Q: The target is a polymerase/histidinol phosphatase N-terminal domain-containing protein.

Target sequence: MKILNTEQEDYHVHSLNFSDGFATVDEIVVFAGKLGMKKIVITDHSQVAVDARFIARNTPREILLRWKNVHNNVEVAFGIEGDLLNEKGDICDELHGMKSDFLILSYHPITYKGDKNKVTEGFINAIKRHHKIIKFIGHIYAYSEGIDVEKVVEVGNQYKLAFELNGAYLMPFKSHQADMNALKIMLSKADQIYVNSDAHTLSGLKDLRKKGFDLLKENGFFE

Starting binder: MLTPDEQRLQRLAVNRIITTLGYVGKEYADVDVDLLTDDDLEWAKTEEGRLKVEEFIENHMKI

This is the structural model for those sequences.
Amino acid sequence: MKILNTEQEDYHVHSLNFSDGFATVDEIVVFAGKLGMKKIVITDHSQVAVDARFIARNTPREILLRWKNVHNNVEVAFGIEGDLLNEKGDICDELHGMKSDFLILSYHPITYKGDKNKVTEGFINAIKRHHKIIKFIGHIYAYSEGIDVEKVVEVGNQYKLAFELNGAYLMPFKSHQADMNALKIMLSKADQIYVNSDAHTLSGLKDLRKKGFDLLKENGFFE
Amino acid sequence: MLTPDEQRLQRLAVNRIITTLGYVGKEYADVDVDLLTDDDLEWAKTEEGRLKVEEFIENHMKI
């Protein structure tokens, strides 16, 4: 297993401007500098996820073409947390009419329109159809009931995809906690891992990524 | 069962969610934000207060 990022890099962060984060892009970037981070990718929810969460803000994403980091030296990029839509492997990979070069593919029950008993097939078909644009599969061990996680990981590996160790879903008392068996399968079988926060707050950006790195250290995955 | 300090954080968290997103989940409908004092609100504006409220949101709430 190869870990693709350090504790100073985060590829899963949500903003107030574009989805359900509690901090603006500029606030996130300033705070990332205070944390000593080297790189962040702000990956707000896709259009179907924003709609399903009743987020009425309609900030034009074209503004990102002009955005510059005037605050510090943190490398900043913008992506989308895309959503698996059905068992045929349709995905939502856009927000406010724009696609991104950085795409997470996640399963969220609230945005999935297909057969809930065929989410495994949905992931497999989406990987086969869209692997060239997907950077990693998000939090496969959350919402994993009825999903053959080992098979999804095997197919993802075949297409050179990474899997996410997501710190937010490791927290106790979260409304949807990690399936620890699915997590163990992912960590034992995935060729490549990103370790991210899934932060919706500045506090999350500070603390949640560390949860994933600590889990890896405690379970000897650096050995 | 929430401690008095956790109840205060929950009120601040609900207030922050309403002011940020425009609504809060029905499971929090009984949280009375009118019990917040001026001192509570001023503390929540500090970096320390903001981070503590956000920690509560991230760790203990559905959003």

A: Every structure and binding effect discussed here is predicted by computation, not measured.

Q: What happens with E55R and E58L in the binder's third helix?

A: They bring a large predicted loss, so the starting binder remains the template, the best design so far. Binder E58 hydrogen-bonds to target T201 and the backbone of H200, which leucine's side chain cannot do. Arginine at 55 should relieve repulsion from target D207, yet the variant has no reliable placement on the target.

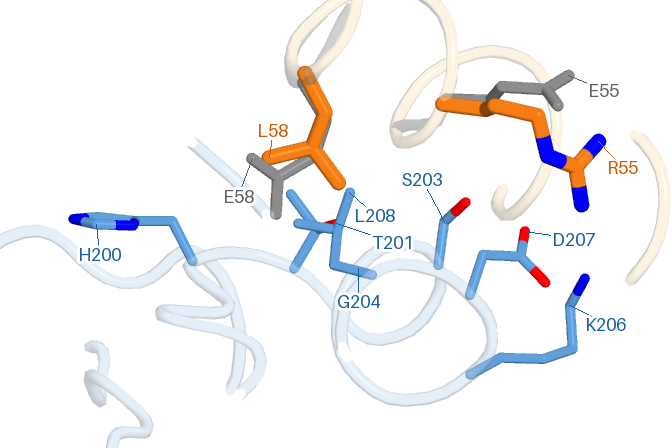
E55R and E58L laid onto the template's pose near target H200, T201 and D207, with old side chains gray, new ones orange and target residues blue. Here and below, any dashes link polar atoms that lie close in one sampled model; the text counts only contacts that most of the models share.

Q: And E54L with I57W, in the same helix?

A: That pair is predicted to be strongly deleterious. Binder E54 hydrogen-bonds to the backbone of target L202 and S203, while binder I57 rests against target F22. Leucine forfeits those bonds and tryptophan may be too bulky, though no dependable complex emerges to show it.

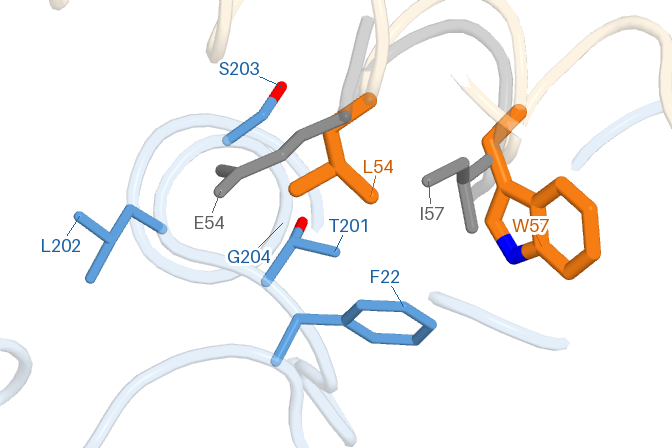
E54L and I57W on the template's pose, near target F22, L202 and S203.

Q: How do L51F and E58S fare?

A: The predicted loss is large, and the binder's position becomes uncertain. Binder L51 nestles against target F31, L202 and S203, where a rigid ring may fit poorly. Serine is polar but probably too short to reach the partners of binder E58.

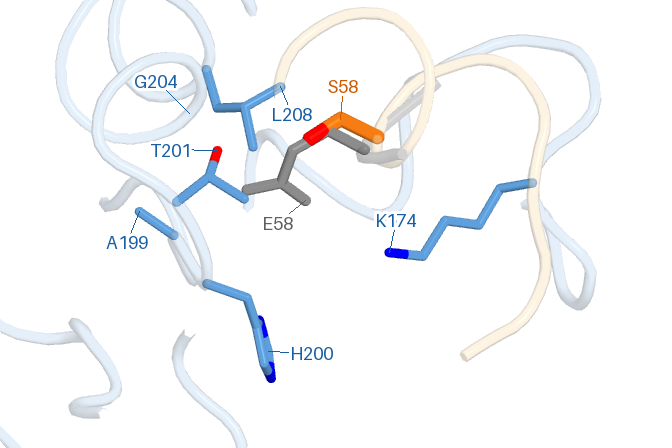
E58S on the template's pose, near target H200, T201 and G204.

Q: What about I17V in the first helix, with R50A and E55D in the third?

A: Together they give a large predicted loss. In the template, binder I17 touches target F22, and binder R50 bonds to that residue's backbone and forms a salt bridge with target E27. Alanine can make neither bond, while aspartate keeps a negative charge near target D207. Without a trustworthy pose, the contributions remain unclear.

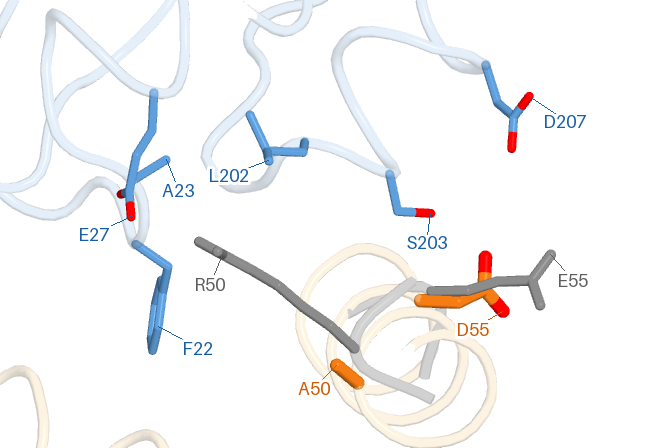
R50A and E55D near target F22, E27 and D207.

Q: What comes of R50L, I57T and E58Q?

A: They are predicted to be highly deleterious, with no settled binding arrangement. Leucine cannot pair with target E27, threonine offers target F22 less nonpolar surface, and glutamine removes the charge beside target T201. Any of these could contribute.

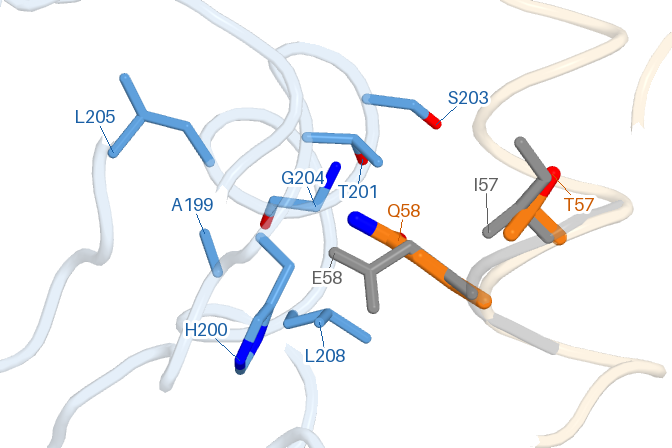
E58Q and I57T on the template's pose, near target H200, T201 and G204.

Q: And T20K in the first helix, together with L51H?

A: A large predicted loss follows. Binder T20 lies against target F22, and binder L51 against target F31 and L202. Charged lysine and polar histidine may suit these greasy spots poorly, although their own contacts cannot be assigned reliably.

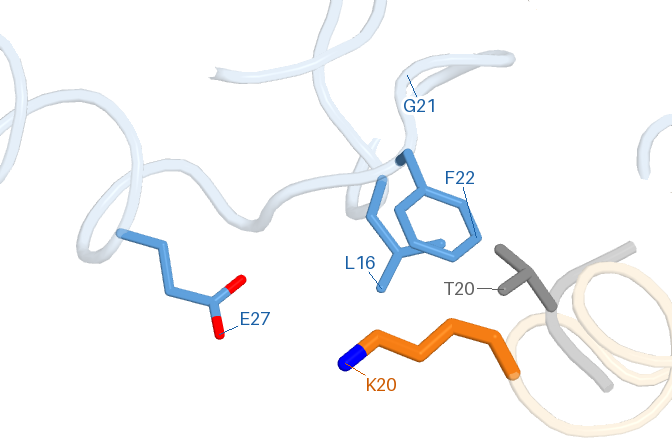
T20K near target L16, G21 and F22.

Q: What if L51H comes with R16N and H60K?

A: This too is predicted to be strongly deleterious, leaving no credible pose. From the first helix, binder R16 lies against target F22 and bonds to its backbone, a reach asparagine probably lacks. Binder H60, in the third helix, only grazes target F173. L51H recurs from the previous trial, but neither isolates it.

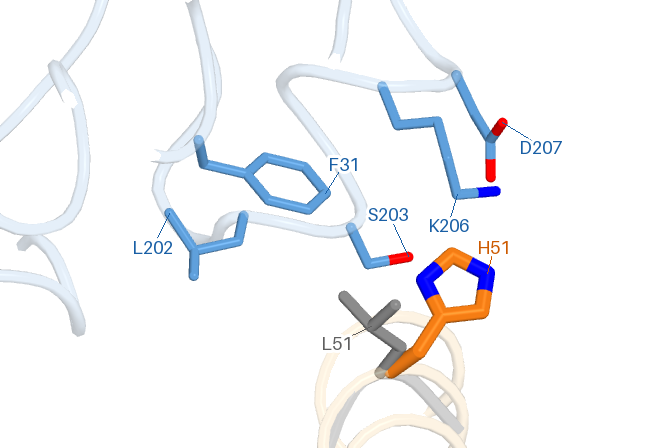
L51H on the template's pose, near target F31, L202 and S203.

Q: How about L21H in the first helix and I63M at the binder's tail?

A: This is a predicted gain, and both changes enter the template. Binder L21 simply touches target F22. Histidine keeps that contact, meets target D20, and hydrogen-bonds to target R57 and the backbone of target G21. Methionine preserves the tail's contact with F22, while binder K62 shifts from target S175 to F173. Histidine's polar ring plausibly suits the edge of this target loop, but methionine may share the credit.

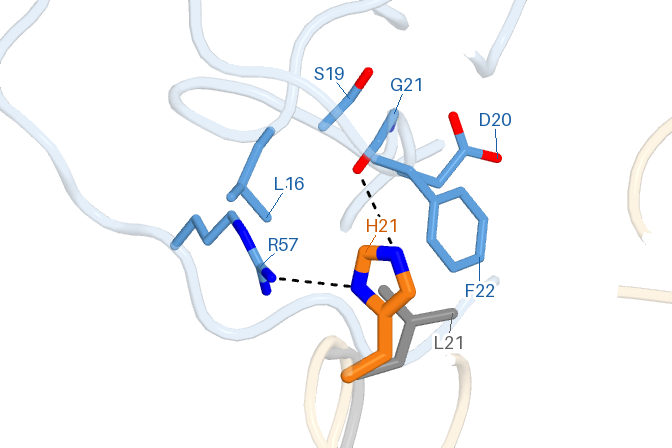
L21H near target D20, G21, F22 and R57.

Q: On that template, what do R50Y, L51T and H60V do?

A: They produce a large predicted loss, with no well-defined complex. Tyrosine cannot replace the salt bridge to target E27, and threonine offers less than leucine to target F31 and L202. These seem likelier causes than altering binder H60's marginal contact with target F173.

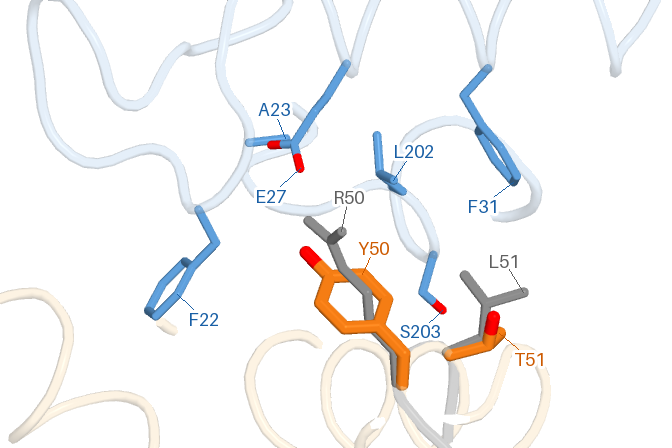
R50Y and L51T on the template's pose, near target E27, F31 and L202.

Q: And R16E, E58R and K62G?

A: The set is predicted to be severely deleterious. It reverses the charges of binder R16, beside target F22, and binder E58, which bonds to target H200 and T201. Glycine also removes the tail side chain resting on target F173. Lost hydrogen bonds are a plausible cause, but the new geometry is unresolved.

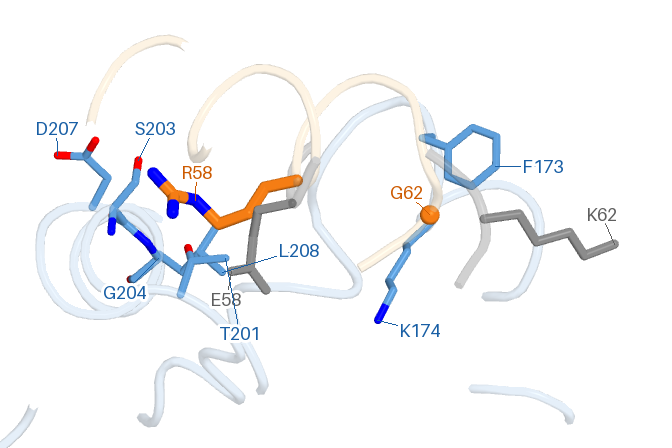
E58R and K62G on the template's pose, near target F173, T201 and G204.

Q: What is the result of E47D, N59K and M61K, in the third helix and tail?

A: It is a large predicted loss, without a reliable pose. Binder E47 forms a salt bridge with target K34, binder N59 touches target M171, and binder M61 brushes target F173. Aspartate shortens the reach to K34, and the lysines may be unwelcome beside those nonpolar residues.

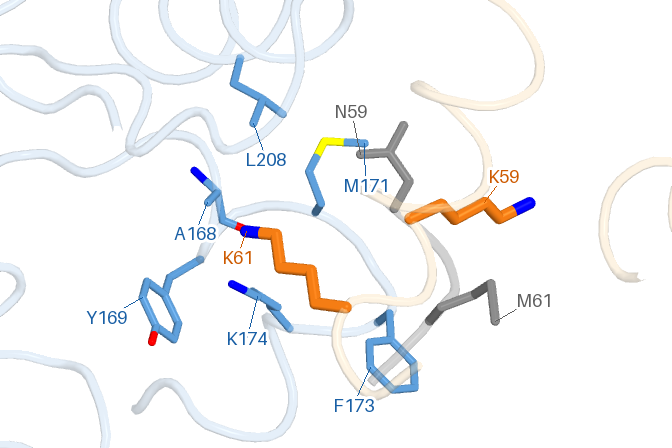
N59K and M61K on the template's pose, near target M171, F173 and K174.

Q: Where do E54Y, I57L and E58R lead?

A: They lead to a large predicted loss and an uncertain placement. Leucine is a conservative change beside target F22. The binder's glutamates, however, hydrogen-bond along the target backbone from H200 to S203, and tyrosine and arginine are probably poor substitutes for their compact acceptor groups.

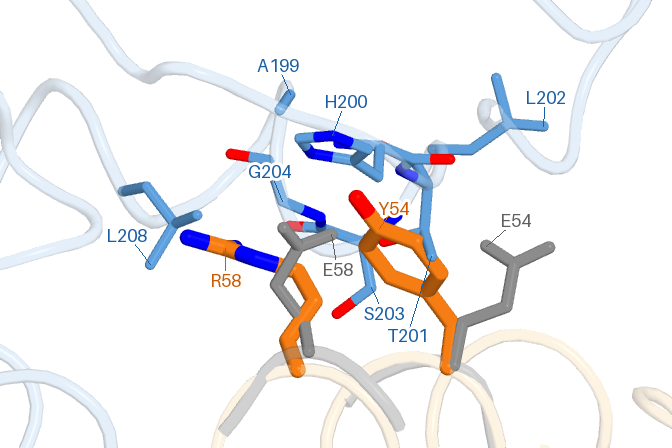
E54Y and E58R on the template's pose, near target H200, T201, L202 and S203.

Q: What about K26E, in a binder loop, with E58L?

A: The pair is predicted to be strongly deleterious. Position 26 has no lasting target contact either way. Binder L58 touches target S203 but gives up the bonds to H200 and T201, and binder I57, N59 and K62 lose their contacts with target F22, M171 and F173. New contacts, including a salt bridge from binder E55 to target K206, apparently do not compensate.

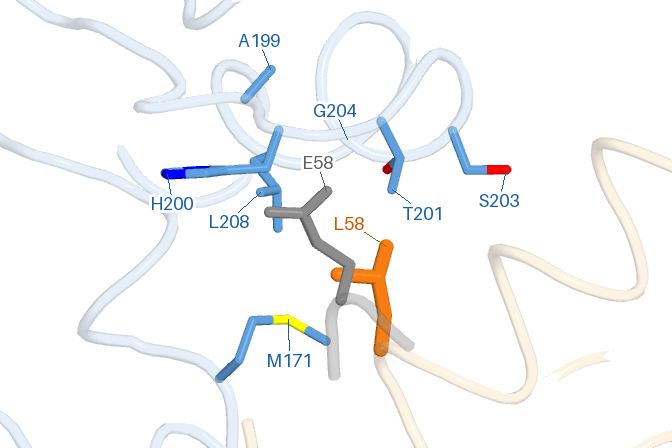
E58L near target H200, T201 and S203.

Q: How do R16M, E47L and I57M turn out?

A: They are predicted to be beneficial and are carried forward. Both methionines lie against target F22, although arginine's hydrogen bond disappears. Binder L47 trades the salt bridge with target K34 for contact with F31, and binder R50 and E54 now touch target L202. Better nonpolar coverage may explain the result, though no single change can be credited. Meanwhile, binder E58 loses its bonds to the target backbone.

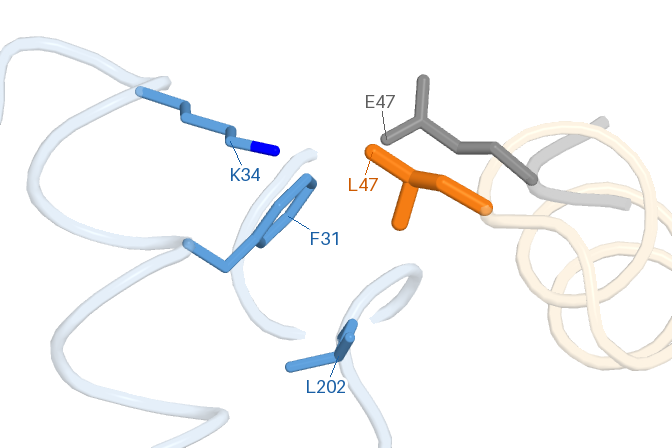
E47L near target F31, K34 and L202.

Q: From there, what happens with Y23L, E54F and K62L?

A: There is a large predicted loss, and no convincing complex. In the binder's loops, Y23 only skims target R53, and K62 now rests on target S175. Phenylalanine cannot reproduce binder E54's bonds to target L202 and S203, making it the leading suspect.

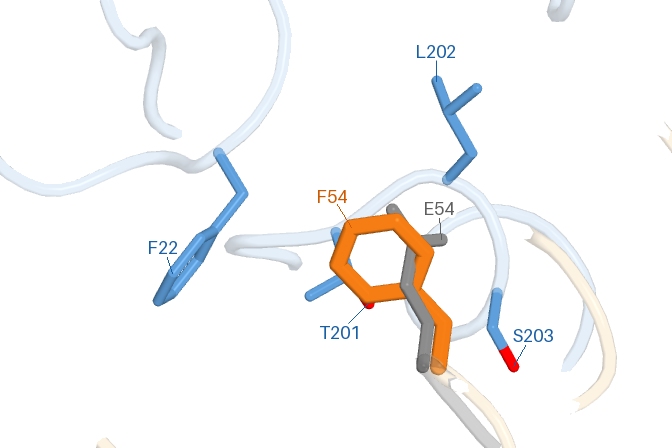
E54F on the template's pose, near target T201, L202 and S203.

Q: And T20M, E54H and E55Q?

A: These are predicted to be highly deleterious, leaving the pose in doubt. Methionine may crowd the space binder T20 occupies against target L16 and F22, and histidine may miss the backbone that binder E54 reaches. Glutamine should ease repulsion from target D207, but any benefit is hidden.

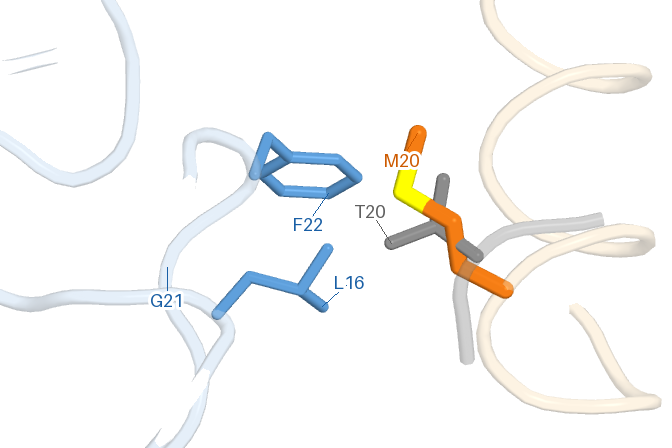
T20M on the template's pose, near target L16, G21 and F22.

Q: What do N59K and H60V do as a pair?

A: They give a predicted loss, though a less severe one. Binder N59 lightly brushes target M171 and F173, whereas lysine settles against F173. Valine loses histidine's faint contact with that ring, and binder E58 gains contact with target T201. These contacts do not clearly explain the result.

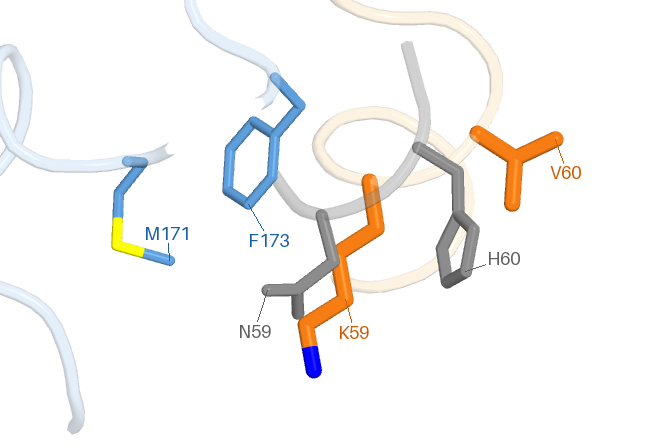
N59K and H60V near target M171 and F173.

Q: What about E55D with E58L?

A: The outcome is a predicted gain, so both join the template. Binder D55 remains near the like charge of target D207 but adds a hydrogen bond to S203. Binder L58 exchanges a bond to target T201 for contact with F173 and S203. Binder M63 also gains packing and a backbone hydrogen bond with target F173.

Both changes appear earlier in large predicted losses, with other partners and templates. Here E58 has already lost its bonds to the target backbone, so replacing it may cost less.

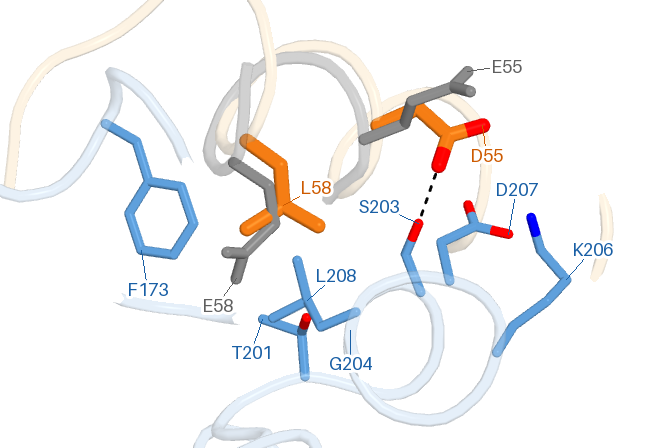
E55D and E58L near target F173, T201, S203 and D207.

Q: Which design is best overall?

A: The template carrying R16M, L21H, E47L, E55D, I57M, E58L and I63M, which shows a large predicted gain over the start and a confidently modelled interface.

Its sequence is: MLTPDEQRLQRLAVNMIITTHGYVGKEYADVDVDLLTDDDLEWAKTLEGRLKVEDFMLNHMKM

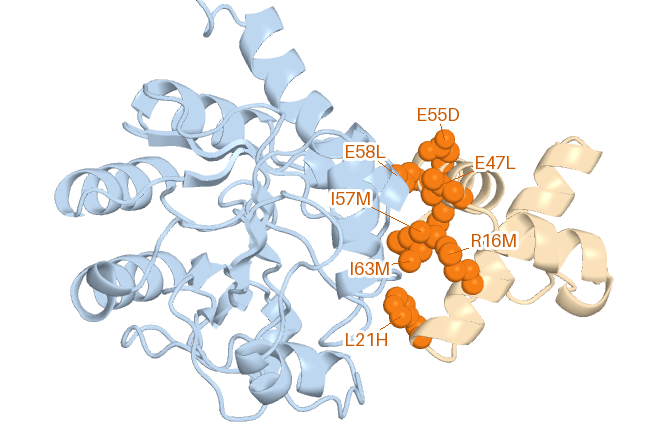
The whole final complex, with the target pale blue, the binder pale orange and side chains that differ from the start as orange spheres.

Q: What does this target want from a binder?

A: The predictions favor surrounding target F22 with mostly nonpolar side chains, here binder M16, I17, T20 and M57, with binder H21 adding a hydrogen bond to the neighboring backbone. They favor leucines at binder 47 and 51 against target F31, and contact with target F173 through binder L58, K62 and M63.

Among polar contacts, they favor binder R50 paired with target E27, binder E54 bonded to the backbone of target L202 and S203, and binder D55 bonded to S203.

They disfavor replacing binder T20, R50, L51 or E54: every trial that does so brings a large predicted loss, although always alongside other changes. Variants with lysine at 59 or arginine at 58 are also disfavored. Leucine at 58 is favored only alongside D55 on the later template, so its predicted value seems to depend on its surroundings.